# Editing a minibinder against NifZ

Target, protein NifZ from Klebsiella oxytoca: MRPKFTFSEEVRVVRAIRNDGTVAGFAPGALLVRRGSTGFVRDWGVFLQDQIIYQIHFPETDRIIGCREQELIPITQPWLAGNLQYRDSVTCQMALAVNGDVVVSAGQRGRVEATDRGELGDSYTVDFSGRWFRVPVQAIALIEEREE

Starting minibinder, 64 residues: NKNYNMKLTVRRLGDFLAVIVDYEGTKIPVIIMDKDLPPGLSDEELMEIIREIGNKVLRFYYAQ

The site on NifZ centres on two stretches, Gln93 to Ser105 and Arg134 to Ala139, with Leu120 and Ser123 alongside. The starting design has no reliable docked position. All structures and effects on binding here are computed, and none has been tested experimentally. Each variant is built on the best design so far, the incumbent.

## 1. F16W/A18L

Binder Phe16 and Ala18 sit in strand 2, with no contacts yet assignable. With F16W/A18L, binding is expected to increase slightly over the start, and the variant becomes the incumbent. Trp16 lies against target Ser123, Arg134, Val135 and Pro136, while Leu18 meets target Met94. The added nonpolar surface probably helps seat the sheet.

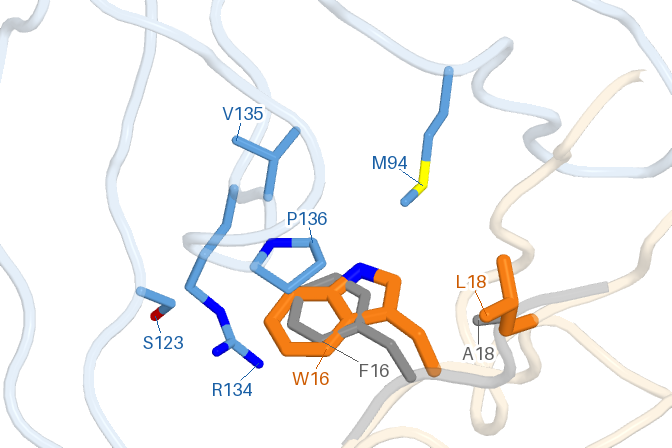
F16W/A18L, with old side chains gray, new ones orange, and target Met94, Ser123 and Arg134 to Pro136 blue. Here and below, any dashes link polar atoms that lie close in one sampled model; the text counts only contacts that most of the models share.

## 2. W16V

Binder Trp16 covers target Ser123 and Arg134 to Pro136. W16V is expected to lower affinity, so the incumbent stays. The binder loses its defined placement, perhaps because valine is too short to span this patch.

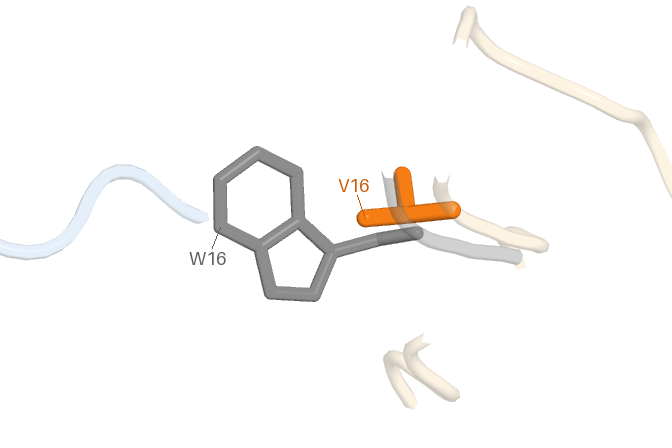
W16V, with the old binder overlaid on the new pose and no target residue near enough to draw.

## 3. V30I

Binder Val30, in strand 3, rests on target Ala95. V30I yields a predicted looser binder and is dropped. No dependable complex emerges, suggesting little room for an extra carbon here.

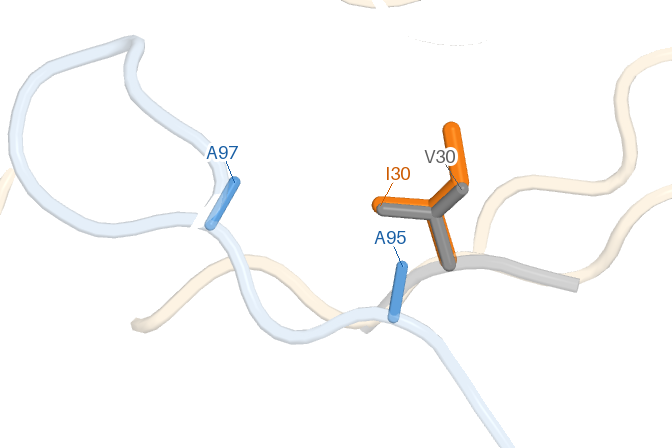
V30I beside target Ala95 and Ala97.

## 4. M33Q

Binder Met33, in strand 3, only grazes target Ala97 and Arg134. For M33Q, modelled binding is about steady, and the incumbent stays. Gln33 brushes the same residues and target Val98. Binder Asp36 gains contact with target Val98 and Asn99, while binder Ile53 leaves target Ala97, changes that may cancel.

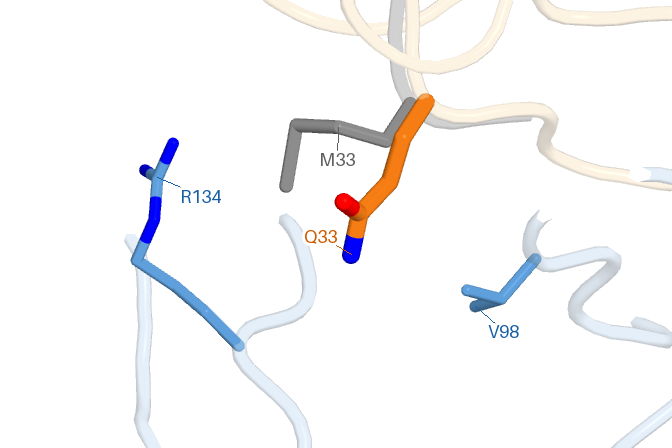
M33Q beside target Val98 and Arg134.

## 5. Y23D/M33P/L37I

Binder Tyr23 in strand 2 and Leu37 in a loop have no persistent target contact, and Met33 has only its glancing ones. Once Y23D/M33P/L37I is in the sequence, predicted affinity is far higher, and all three edits carry forward.

Pro33 sits against target Leu96 and Val98, while Asp23 and Ile37 stay off the interface. Binder Asp36 hydrogen-bonds to the target Asn99 backbone, and binder Ile53 loses target Ala97. Proline's rigid, nonpolar ring plausibly suits this patch, but its contribution is not isolated.

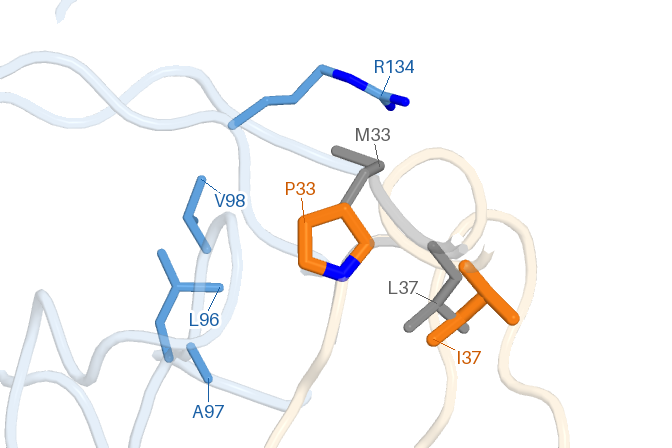
M33P/L37I with target Leu96 to Val98 and Arg134.

## 6. R11Q/P33Y

Binder Arg11, in strand 1, has no lasting target contact, and Pro33 touches target Leu96 and Val98. With R11Q/P33Y, binding is expected to decrease sharply, so neither edit is kept. Tyr33 makes a backbone hydrogen bond with target Ala97 but lacks proline's packing, and binder Val57 loses target Val102. Lost packing may be responsible, though Gln11 could act indirectly.

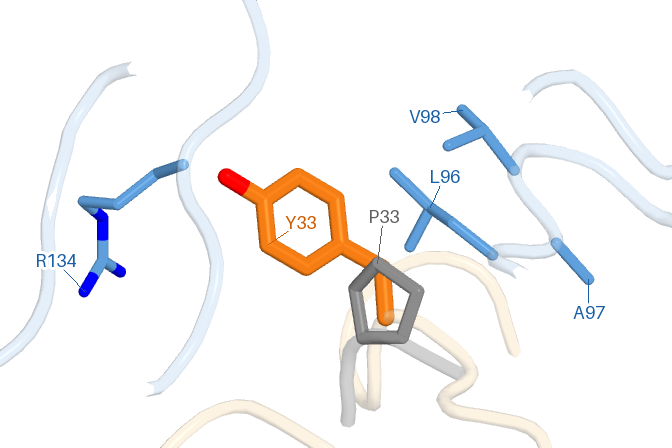
P33Y with target Leu96 to Val98 and Arg134.

## 7. W16F

Binder Trp16 contacts target Ser123 and Arg134 to Pro136. W16F is expected to leave affinity roughly intact, and the incumbent keeps tryptophan. Phe16 holds all these contacts except Ser123, so a single nonpolar aromatic ring seems sufficient.

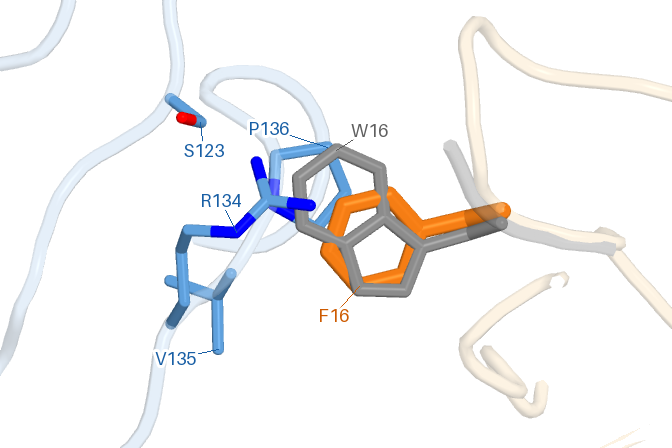
W16F against target Ser123 and Arg134 to Pro136.

## 8. I31N/P33S

In strand 3, binder Ile31 pairs its backbone with target Ala95 and Ala97 and sets its side chain against target Leu96, Val135 and Pro136. Binder Pro33 covers target Leu96 and Val98. I31N/P33S yields a much looser binder in the model and is discarded. The docking becomes uncertain, probably because two small polar residues match this hydrophobic surface poorly.

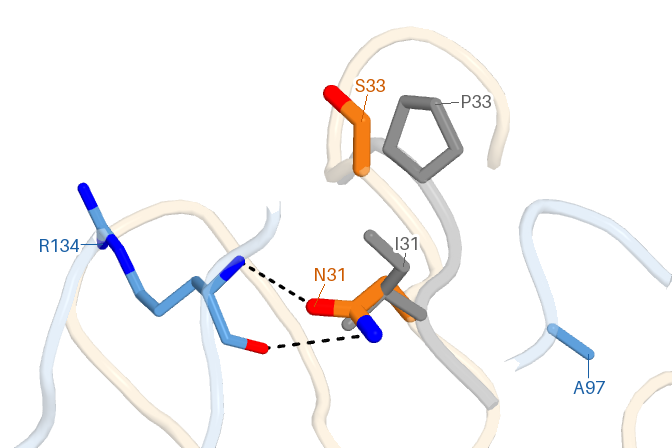
I31N/P33S near target Ala97 and Arg134, with the old binder overlaid on the new pose.

## 9. V57I

Val57, in the binder's helix, touches target Val102. For V57I, computed binding is essentially steady, and valine stays. Ile57 keeps the contact, and binder Phe60 shifts from target Ser105 to Val102. Either branched side chain appears to fit.

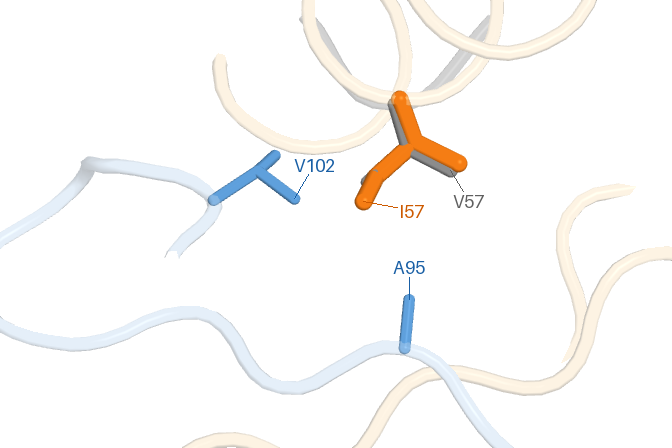
V57I beside target Ala95 and Val102.

## 10. W16F/L18S

Binder Trp16 covers the patch around target Val135, and Leu18 rests on target Met94. With W16F/L18S in place, predicted affinity is lower, and the incumbent stands. Ser18 scarcely reaches Met94, and the binder's helix loses its contacts with target Gly100 and Asp101. Because W16F alone is neutral, the loss of leucine's nonpolar bulk is the likely cause.

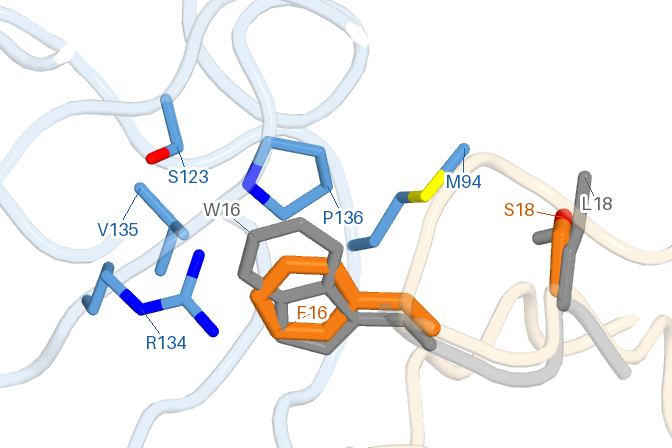
W16F/L18S with target Met94, Ser123 and Arg134 to Pro136.

## 11. F60I

Binder Phe60, in the helix, leans on target Ser105. With F60I, binding is expected to increase slightly, giving a new incumbent. Ile60 takes over target Val102 from binder Val57, and binder Ile53 regains target Ala97. An aliphatic contact with valine may be a better match than a ring against polar serine.

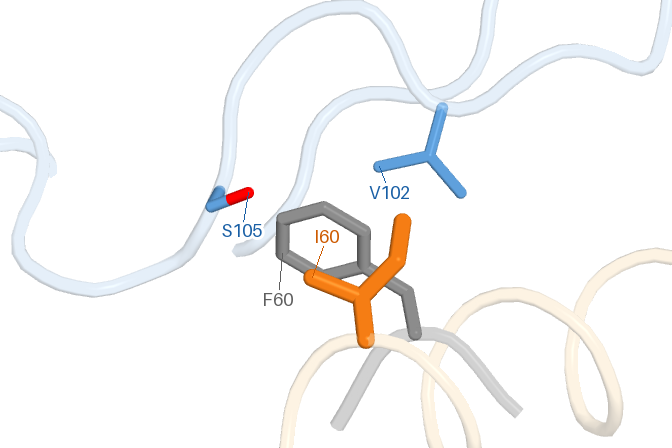
F60I beside target Val102 and Ser105.

## 12. W16H

Binder Trp16 spans target Ser123 and Arg134 to Pro136. W16H is expected to lower affinity and is not kept. His16 hydrogen-bonds to the target Arg134 backbone but packs only against Pro136. The polar bond apparently does not repay the lost nonpolar coverage.

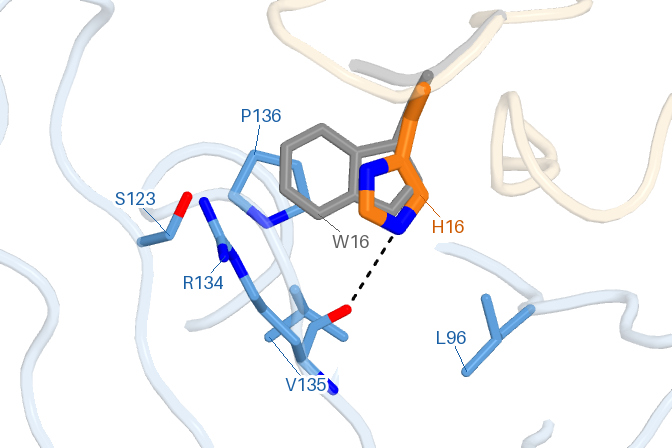
W16H with target Leu96, Ser123 and Arg134 to Pro136.

## 13. W16F/P33Y/I60K

Binder Trp16 lies over the target's Val135 patch, Pro33 on its Leu96 and Val98, and Ile60 on its Val102. W16F/P33Y/I60K yields a predicted looser binder and is set aside. Phe16 loses target Ser123, and Tyr33 trades target Leu96 for a hydrogen bond to the Arg134 backbone. Lys60 still touches target Val102 and bonds to its backbone. Poorer hydrophobic matching is plausible, but no single edit can be blamed.

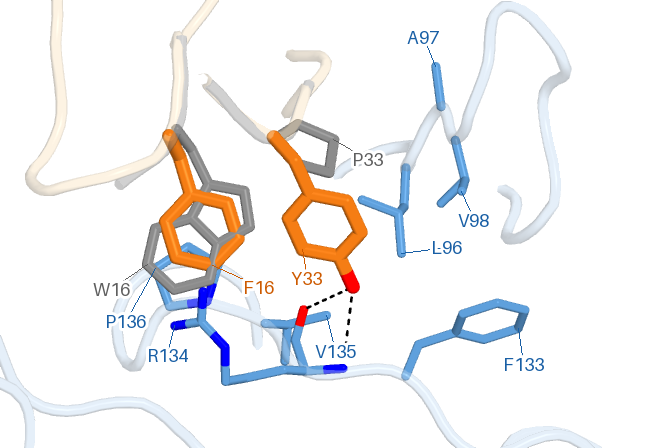
W16F/P33Y with target Leu96 to Val98 and Phe133 to Pro136.

## 14. L13I/P33Y/D34L

Binder Leu13, in strand 1, touches target Pro136 and Gln138. Binder Pro33 meets target Leu96 and Val98, while the adjacent loop residue Asp34 has no regular target partner. For L13I/P33Y/D34L, modelled binding is about level, and the incumbent remains.

Ile13 keeps only target Pro136. Tyr33 contacts target Leu96, Val98 and Arg134 and bonds to the Arg134 backbone. Tyrosine thus seems tolerable in some settings, perhaps when it preserves the Leu96 contact.

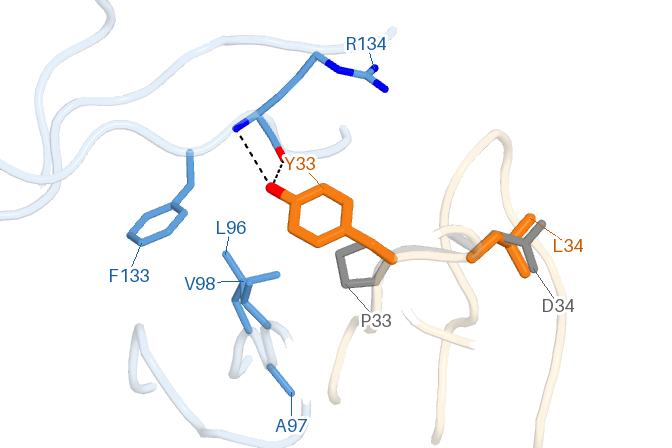
P33Y/D34L with target Leu96 to Val98, Phe133 and Arg134.

## 15. W16T/P33Y

Binder Trp16 and Pro33 cover the patches around target Val135 and Leu96. Once W16T/P33Y is in the sequence, predicted affinity is far lower, and the variant is dropped. Thr16 makes no lasting contact, Tyr33 holds target Val98 and the Arg134 backbone, and binder Ile31 loses target Val135 and Pro136. Removing the ring at position 16 may also loosen neighbouring packing.

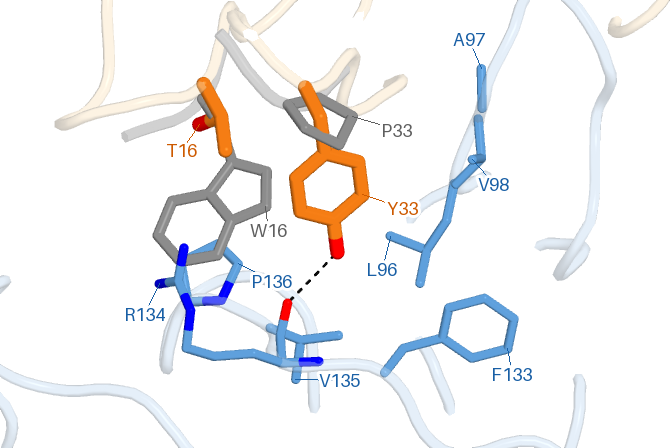
W16T/P33Y with target Leu96 to Val98 and Phe133 to Pro136.

## 16. L18Y/P29W/K56Q

Binder Leu18 and Pro29 both touch target Met94, and Pro29, in strand 3, pairs its backbone with target Ala95. Lys56, in the binder's helix, bonds to the target Gly100 backbone and forms a salt bridge with Asp101. With L18Y/P29W/K56Q, binding is expected to decrease greatly, so the incumbent stays. No reliable arrangement is found. Crowding around Met94 and loss of the charge pair could both contribute.

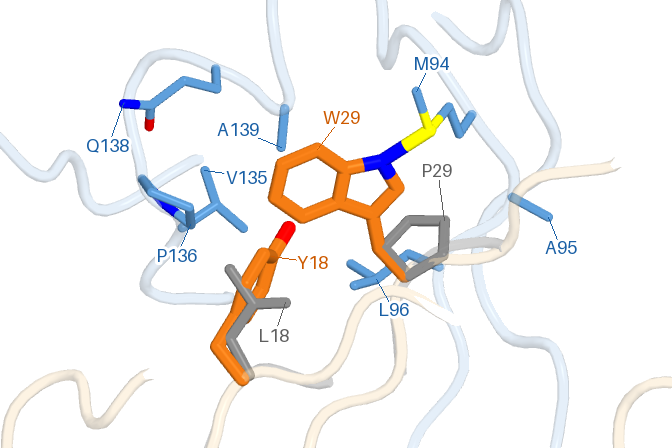
L18Y/P29W near target Met94 to Leu96, Val135 and Pro136, with the old binder overlaid on the new pose.

## 17. M6F/I50V

Binder Met6, in a loop, and Ile50, in the helix, make no consistent target contact. M6F/I50V is expected to raise affinity slightly and becomes the incumbent. Neither new residue engages NifZ, and binder Asp36 loses its contact with target Val98. The contacts do not explain the gain.

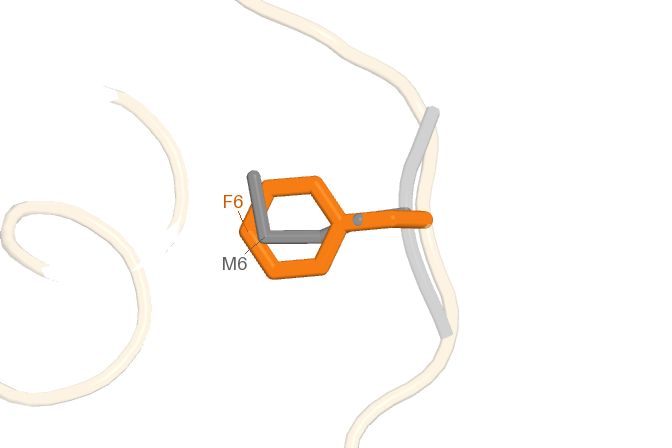
M6F, with no target residue near enough to draw.

## 18. G14Y/D15Y/I31M

In a binder loop, Gly14 skims target Leu120 and Asp15 forms a salt bridge with target Arg134. Binder Ile31 pairs with the target strand and nestles among its Met94, Leu96, Val135 and Pro136. G14Y/D15Y/I31M yields a far looser binder by prediction and is discarded. Its position on NifZ is unresolved. A strained turn, the missing charge or methionine's different shape could each be responsible.

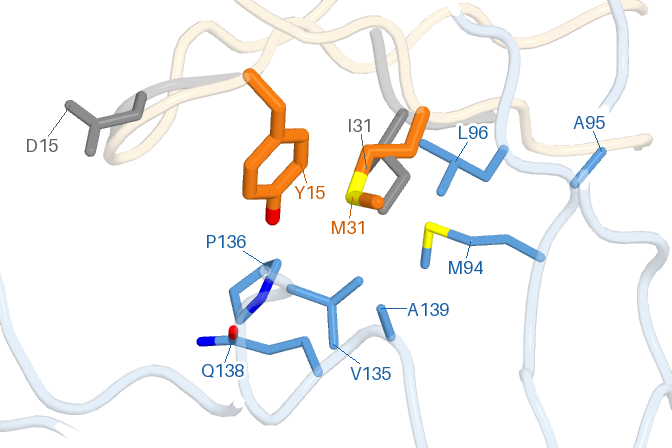
D15Y/I31M near target Met94 to Leu96, Val135 and Pro136.

## 19. I32G

Binder Ile32, in strand 3, makes only light contact with target Ala97. For I32G, computed binding is much lower, and isoleucine stays. Gly32 brushes target Leu96 and Ala97, but binder Leu13 loses target Pro136 and Gln138, and binder Asp15 loses its salt bridge. Flexible glycine probably weakens the sheet that positions these residues.

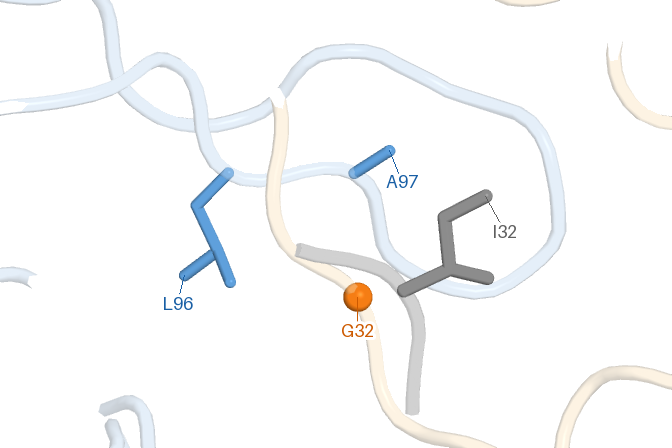
I32G beside target Leu96 and Ala97.

## Final design

The best design is variant 17, which carries M6F/F16W/A18L/Y23D/M33P/L37I/I50V/F60I. It has a confidently modelled interface and is predicted to bind far better than the start.

Final sequence: NKNYNFKLTVRRLGDWLLVIVDDEGTKIPVIIPDKDIPPGLSDEELMEIVREIGNKVLRIYYAQ

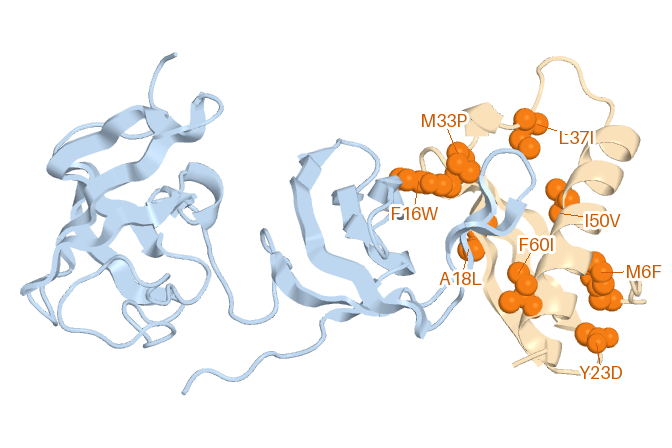
The final complex, with NifZ pale blue, the binder pale orange and side chains that differ from the start as orange spheres.

## What NifZ wants from a binder

The predictions favor a binder strand that pairs with the backbone of target Ala95 and Ala97 through positions 29 and 31, flanked by closely fitting nonpolar side chains. On the binder, that means valine over isoleucine at 30, with Ile31 at the centre and Ile32 as likely support. The best design has proline at 33, where variants with tyrosine range from level to far worse. Position 16 does best with tryptophan or phenylalanine over target Arg134 to Pro136, and position 18 with leucine against target Met94.

Around this core, the favored models place binder Ile60 on target Val102, allow valine or isoleucine at 57, and pair binder Asp15 and Lys56 with target Arg134 and Asp101, although neither salt bridge is tested alone. They argue against small or polar residues at binder positions 16 and 18 and against glycine at 32. Less certainly, because the edits come in groups, they also discourage replacing Ile31 or adding bulky aromatics at 14, 15, 18 and 29.